Biochemist: The target is a DUF2795 domain-containing protein from Mycobacterium.

Target sequence: MIASTTEGRLRRCLKGLRFPANREDLVAAAIDNGCDQGTVDALRDMAPVTYVNLRQVLASITIVDTPAGDASVLSRDDGDADDTVN

Starting binder: MSAILKFFKRLGYASFSKKNRKKIKEIKKLFKAGKKKEAEKIADELLKEYENSDKNAPVALGFQIIKELLKKSSPENESLLNEIFDILDKLA

This is the structural model for those sequences.
Amino acid sequence: MIASTTEGRLRRCLKGLRFPANREDLVAAAIDNGCDQGTVDALRDMAPVTYVNLRQVLASITIVDTPAGDASVLSRDDGDADDTVN
Amino acid sequence: MSAILKFFKRLGYASFSKKNRKKIKEIKKLFKAGKKKEAEKIADELLKEYENSDKNAPVALGFQIIKELLKKSSPENESLLNEIFDILDKLA
């Protein structure tokens, strides 16, 4: 399933890529797969090192896009309800 | 600012445990002593320890970067390593 999220887009953008892969390999794969410039720019902004798996690439992009921390801690959110017990 | 320095500034102290900080200090000490191969070995060991962990993927990438900078000797890499250790010292 291709989501509009970074993980799904990134996996499609890097389809066929073999790890270990350096930044240039990642950028080239994204361009060859026709990914948008935003994704290519995110890959170019990564550290110029060898990545050993997709997890490292995701971590690098996630660090840039969001601060370190827990991105999904809420099981449910009711806009009007206050429950201090949680 | 270099992509490498941006990464370490964003990585945050919370990503490094007491064990990792101890190892980072050891790597820094070896690097300052000119023992880059020994420092690289420790960074590689830490990379391999964390490379299969989703929660520690940012830490693994951090050690991957340090390992590669230590492996290739150049004025640029030494300057980056000094800046990285300065950032990490402030986070510790």
């Amino acid at each position: 399933m291709i989501a509009s999220t970074t993980e799904g887009r990134l996996r499609r953008c890097l389809k066929g890529l073999r790890f270990p892969a350096n930044r240039e390999d990642l950028v080239a794969a994204a361009i060859d797969n026709g990914c948008d410039q935003g994704t290519v720019d995110a890959l170019r902004d990564m550290a110029p090192v060898t990545y050993v798996n997709l997890r490292q690439v995701l971590a690098s992009i996630t660090i840039v896009d969001t601060p370190a921390g827990d991105a999904s801690v809420l099981s449910r959110d009711d806009g009007d309800a206050d429950d201090t017990v949680n | 600012m270099s992509a490498i320095l941006k990464f370490f500034k964003r990585l945050g102290y919370a990503s490094f445990s007491k064990k990792n900080r101890k190892k980072i200090k050891e790597i820094k000490k070896l690097f300052k002593a000119g023992k880059k191969k020994e420092a690289e070995k420790i960074a590689d060991e830490l990379l391999k320890e964390y490379e299969n962990s989703d929660k520690n993927a940012p830490v693994a990438l951090g050690f991957q970067i340090i390992k590669e900078l230590l492996k290739k000797s150049s004025p640029e890499n030494e300057s980056l390593l000094n800046e990285i250790f300065d950032i990490l010292d402030k986070l510790a």

Structural biologist: Every structure and binding outcome here is computed, not measured.

Biochemist: The binder's Lys6, in helix 1, has no steady target contact. Does Lys6 to Arg improve predicted binding?

Structural biologist: No, it's roughly neutral, so Lys6 stays. Arginine forms a salt bridge with the target's Asp45, but exposed charge pairs often gain little over contact with water.

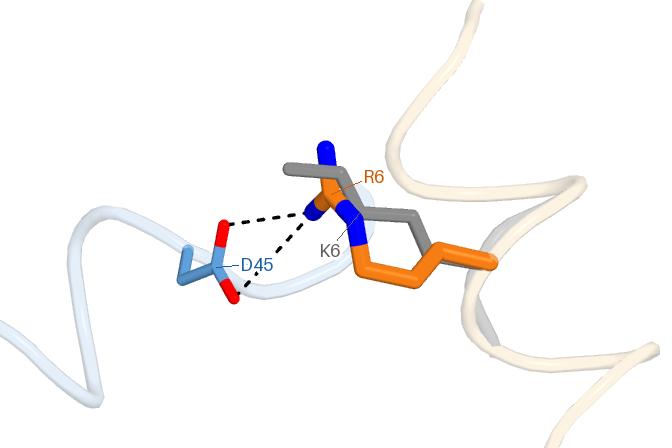
Lys6 to Arg beside target Asp45, with the old side chain gray, the new one orange and target residues blue. Throughout, dashed lines are the polar contacts of just the one model drawn; the description keeps to bonds found in a majority of the models.

Biochemist: Say what Asn56 to Leu with Gln64 to Asn does. The binder's loop residue Asn56 has no steady contact, while Gln64, in helix 4, hydrogen-bonds to the target's Thr50 backbone.

Structural biologist: The modelled interaction tightens, and this becomes the template, our best design so far. In a shifted pose, Leu56 rests against target Asp77, and the shorter Asn64 bonds to both Thr50 and Gln56 of the target. Either substitution could be responsible.

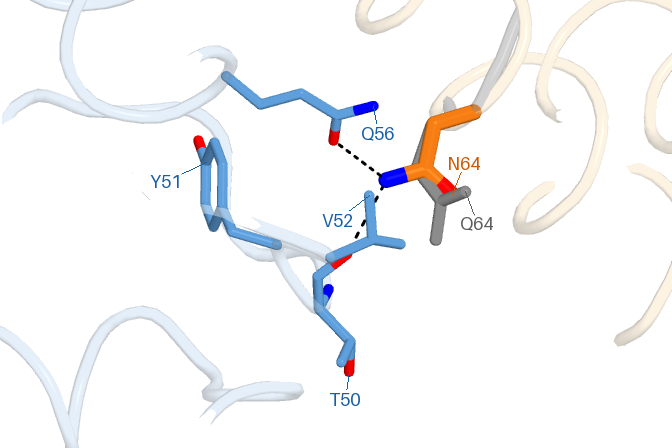
Gln64 to Asn with target Thr50, Tyr51, Val52 and Gln56.

Biochemist: Ala57, in the binder's helix 4, lies against target Arg55. Is Ala57 to Glu neutral?

Structural biologist: No, it's predicted to be detrimental. Glutamate forms a salt bridge with Arg55, but the pose moves and the binder's Glu51 loses its backbone bond to target Asn53. The larger side chain may fit poorly.

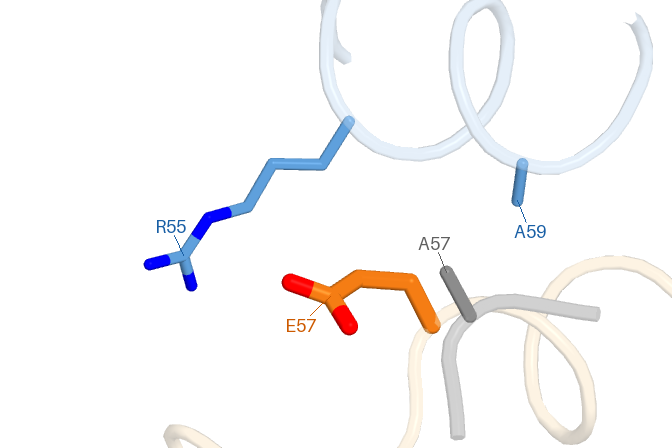
Ala57 to Glu near target Arg55 and Ala59.

Biochemist: The binder's Phe7, in helix 1, contacts target Ile63; Glu51, in helix 3, makes that Asn53 bond; Ala57 meets Arg55. True or false: Phe7 to Asn, Glu51 to Gln and Ala57 to Leu together strengthen binding.

Structural biologist: False; predicted binding gets far weaker, and no reliable pose emerges. Losing a hydrophobic ring or crowding position 57 could each contribute.

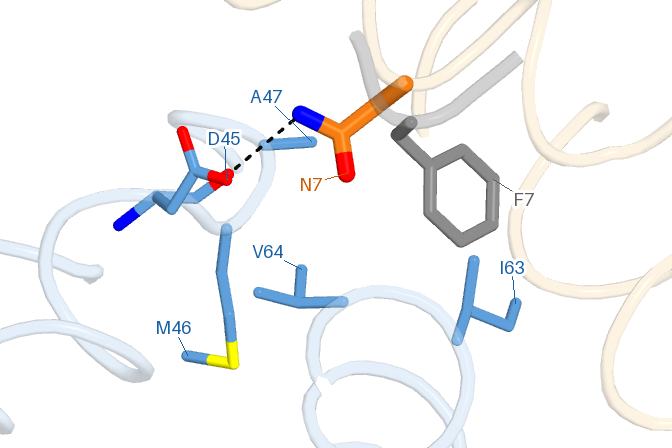
Phe7 to Asn with target Asp45, Met46, Ala47, Ile63 and Val64.

Biochemist: The binder's loop residue Asn52 bonds through its backbone to target Arg55. Is binding better or worse with Asn52 to Asp?

Structural biologist: Neither, by the prediction. The pose shifts but the bond survives, plausibly because it doesn't need the side chain.

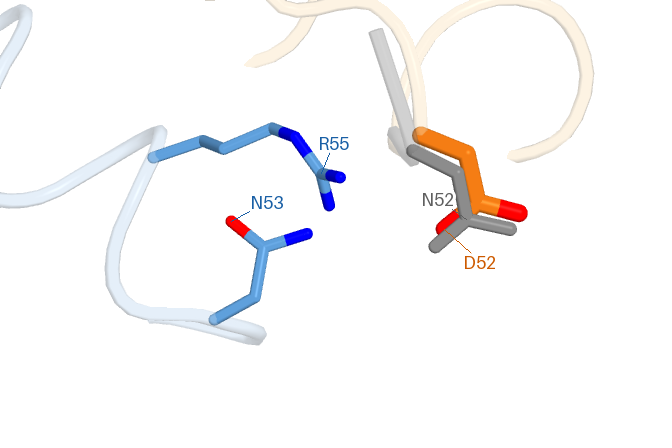
Asn52 to Asp near target Asn53 and Arg55.

Biochemist: Say whether Asn52 to Asp raises binding alongside Ser15 to Ala and Leu80 to Thr. The binder's Ser15, in a loop, grazes target Ala71 and Ser75; Leu80, in helix 5, has no steady partner.

Structural biologist: It doesn't; predicted binding is flat. Ala15 and Thr80 make no lasting contact, and Asp52 only brushes Arg55, suggesting these positions contribute little here.

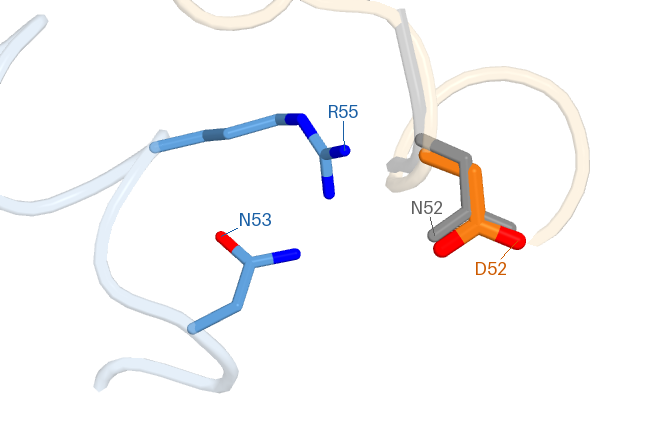
Asn52 to Asp, from the triple substitution, with target Asn53 and Arg55.

Biochemist: Do just Asn52 to Asp and Leu80 to Thr, from those same starting contacts, improve binding?

Structural biologist: No, the prediction is again about level. Asp52 skims target Asn53 and Arg55, and Thr80 stays out of contact. Keeping Ser15 makes no evident difference.

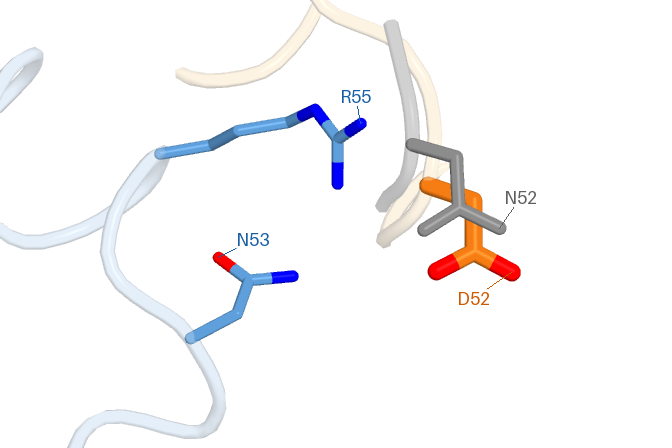
Asn52 to Asp, from the double substitution, with target Asn53 and Arg55.

Biochemist: In the binder's helix 4, Ala60 grazes target Gln56, Asn64 bonds to Thr50 and Gln56, and Ile65 contacts Val49. What do Ala60 to Thr, Asn64 to Leu and Ile65 to Phe do together?

Structural biologist: They loosen the modelled interaction. Thr60 still grazes Gln56, Leu64 meets target Tyr51, and Phe65 covers Ala47, Val49 and Tyr51. But leucine's side chain cannot hydrogen-bond, and the binder's Ile4 and Leu11 lose contacts. The added packing seemingly fails to compensate, though no single substitution can be blamed.

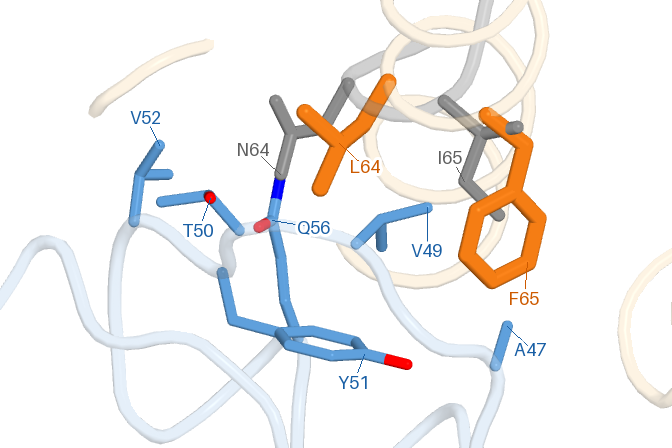
Asn64 to Leu and Ile65 to Phe with target Ala47, Val49, Thr50, Tyr51 and Gln56.

Biochemist: The binder's loop residue Asp54 forms a salt bridge with target Arg55, and Leu61, in helix 4, nestles against Tyr51, Gln56 and Ser60. Is Asp54 to Glu with Leu61 to Lys neutral?

Structural biologist: No, it's severely detrimental in the prediction, leaving no trustworthy pose. I suspect the cost of burying lysine's charge, although the longer acid may also matter.

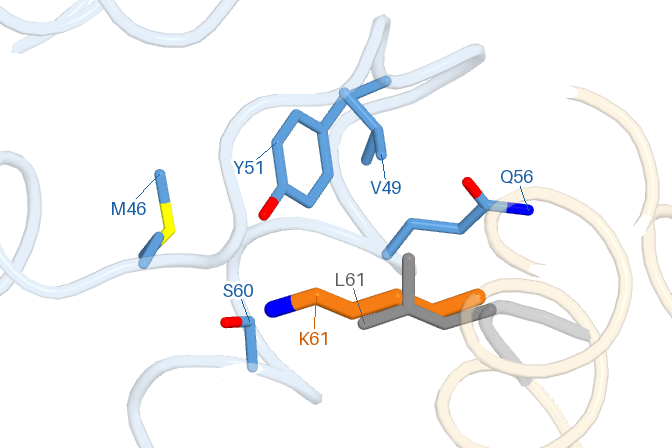
Leu61 to Lys, laid onto the template's pose, with target Met46, Val49, Tyr51, Gln56 and Ser60.

Biochemist: True or false: Phe7 to Glu, replacing the binder's ring against target Ile63, strengthens binding.

Structural biologist: False; computed binding weakens. Glu7 hydrogen-bonds to target Ser60, but the pose shifts and the binder's Ile4 and Arg10 lose contacts. The ring probably seats helix 1 on a hydrophobic patch that suits a carboxylate poorly.

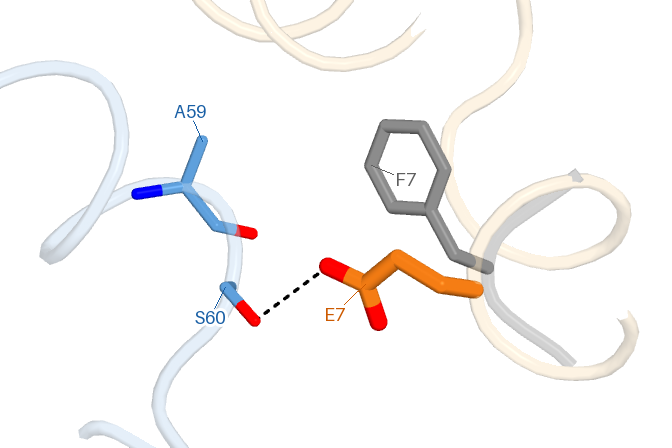
Phe7 to Glu near target Ala59 and Ser60.

Biochemist: The binder's Lys6 still lacks a steady partner. On this template, is Lys6 to Arg better or worse?

Structural biologist: Most likely neither, as modelled. The salt bridge to target Asp45 returns, while the binder's Arg10 loses its bond to the target's Thr66 backbone, perhaps cancelling any gain.

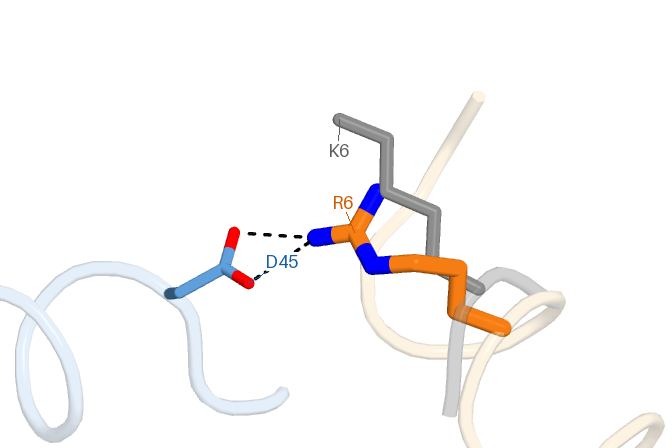
Lys6 to Arg beside target Asp45.

Biochemist: Pro58, in the binder's helix 4, sits against target Ala59. Say whether Pro58 to Gly raises binding.

Structural biologist: It doesn't; the prediction is flat, so the template stands. Glycine only brushes Ala59 and Ile63, while the binder's Phe7 gains contact with target Val64. The proline ring appears dispensable.

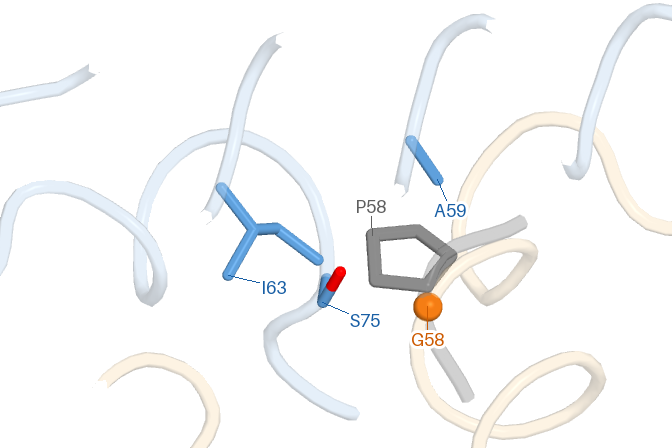
Pro58 to Gly with target Ala59, Ile63 and Ser75.

Biochemist: The binder's Leu47, in helix 3, grazes target Gln56, and Glu68, in helix 4, touches Val49. Does combining Leu47 to Asn and Glu68 to Gln with Pro58 to Gly improve binding?

Structural biologist: Yes, in the prediction, and this design becomes the template. Asn47 hydrogen-bonds to Gln56, Gln68 bonds to the target's Thr50 backbone, and Gly58 makes only light contacts. Since glycine alone was neutral, the two amides are likelier contributors, though neither is isolated.

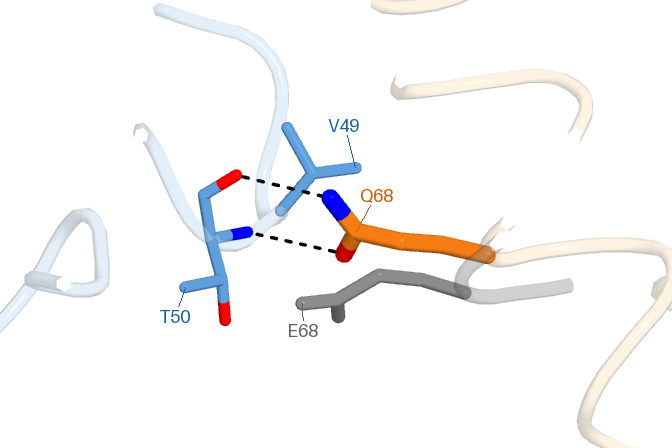
Glu68 to Gln with target Val49 and Thr50.

Biochemist: Say what Asn64 to His does, where the binder's asparagine links target Thr50 and Gln56.

Structural biologist: It greatly loosens the predicted interaction. Histidine keeps the Thr50 bond but merely leans on Gln56. The pose shifts and helix 1 loses contacts, so the ring may be too bulky to make both bonds.

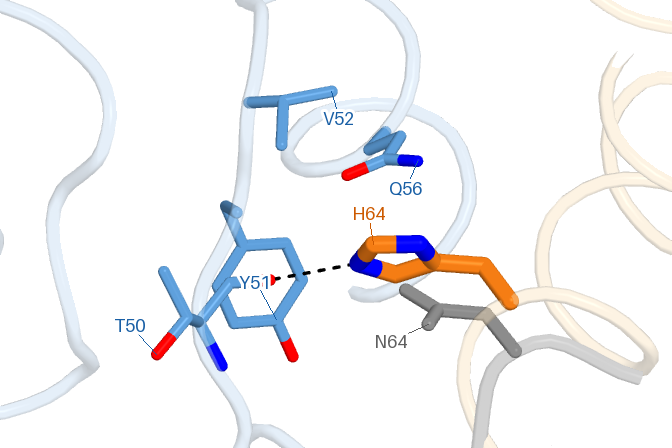
Asn64 to His with target Thr50, Tyr51, Val52 and Gln56.

Biochemist: Met1, at the binder's tip, has no steady contact. Is Met1 to Ser neutral?

Structural biologist: No, it's predicted to be beneficial, and it joins the template. Serine just grazes target Pro48; the binder's Arg10 gains contact with Ala68, while its Lys55 loses packing on Asp78. These small changes don't explain the gain.

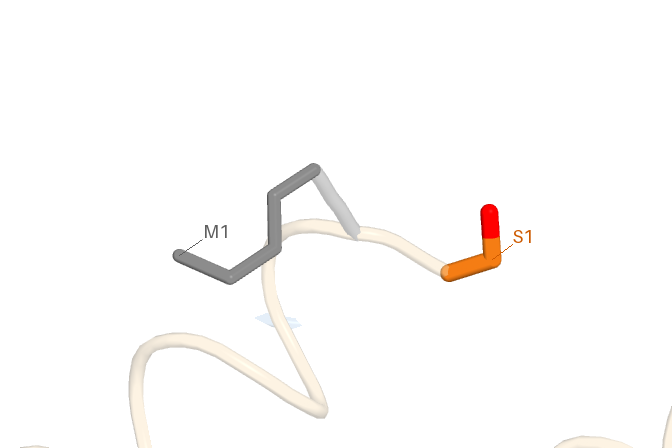
Met1 to Ser, with no target residue close enough to draw.

Biochemist: True or false: Asn52 to Asp, where the binder's backbone meets target Arg55, strengthens binding on this template.

Structural biologist: False; predicted binding is essentially unchanged. The backbone bond persists, and the new charge forms no salt bridge.

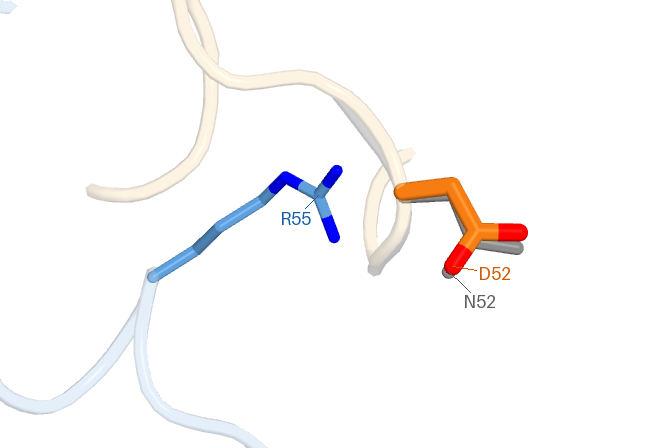
Asn52 to Asp beside target Arg55.

Biochemist: The binder's Phe7 now contacts target Ser60 and Ile63, Leu56 contacts Asp77, and Val59, in helix 4, grazes Ser75. Are Phe7 to Met, Leu56 to Phe and Val59 to Arg together better or worse?

Structural biologist: Far worse, the model predicts. Met7 keeps only Ile63, and neither Phe56 nor Arg59 holds a steady contact. Thinner packing at both sites could explain it, but their shares can't be separated.

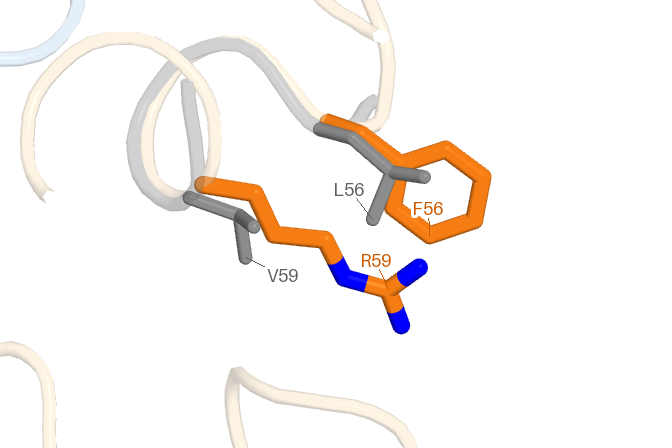
Leu56 to Phe and Val59 to Arg, with no target residue close enough to draw.

Biochemist: The binder's Ser15 now shares a backbone bond with target Asp77, Asn52 bonds to Arg55, and Gly62, in helix 4, has no steady partner. Say whether Ser15 to Ala, Asn52 to Asp and Gly62 to Ala raise binding.

Structural biologist: They don't; computed binding is flat, and the template stays. Ala15 only brushes target Ser75, Asp52 keeps its bond, and Ala62 finds no partner. The lost Asp77 bond seems to matter little.

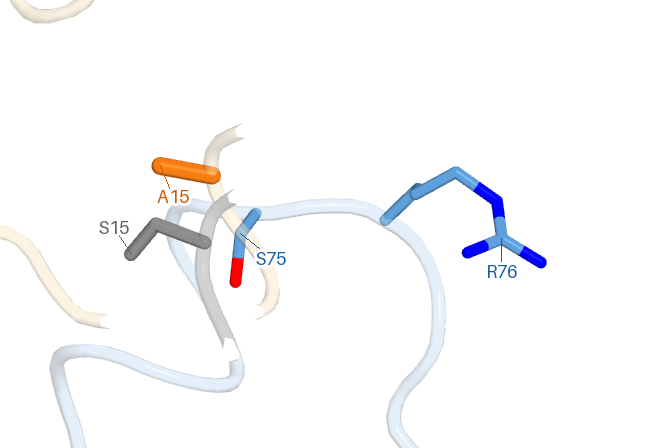
Ser15 to Ala near target Ser75 and Arg76.

Biochemist: Which design is best overall?

Structural biologist: The one carrying Ser1, Asn47, Leu56, Gly58, Asn64 and Gln68, predicted to bind far better than the start.

Final binder: SSAILKFFKRLGYASFSKKNRKKIKEIKKLFKAGKKKEAEKIADELNKEYENSDKLAGVALGFNIIKQLLKKSSPENESLLNEIFDILDKLA

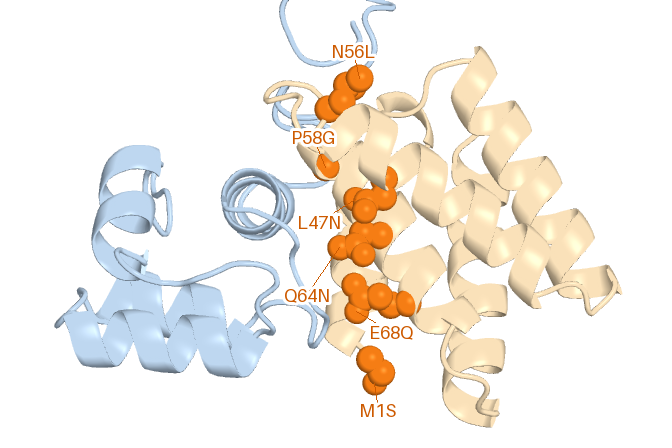
The final complex, target pale blue and binder pale orange, with side chains that differ from the start as orange spheres.

Biochemist: What does this target want from a binder?

Structural biologist: The predictions favor hydrophobic packing combined with well-fitted amides. The binder's Phe7 and Leu11 cover target Ile63, Ile4 and Ile65 meet Val49, and Leu61 sits against Tyr51, Gln56 and Ser60. Its Asn47, Asn64 and Gln68 supply hydrogen bonds to the target's Gln56 and Thr50 backbone. Around these, the binder's Arg10 bonds to the target backbone, Asp54 pairs with Arg55, and Leu56 rests on Asp77.

The models favor keeping binder position 57 small and disfavor an acid at 7, a bulky ring at 64 and, less certainly, a charge at 61. Extra salt bridges from positions 6 and 57 bring no predicted gain.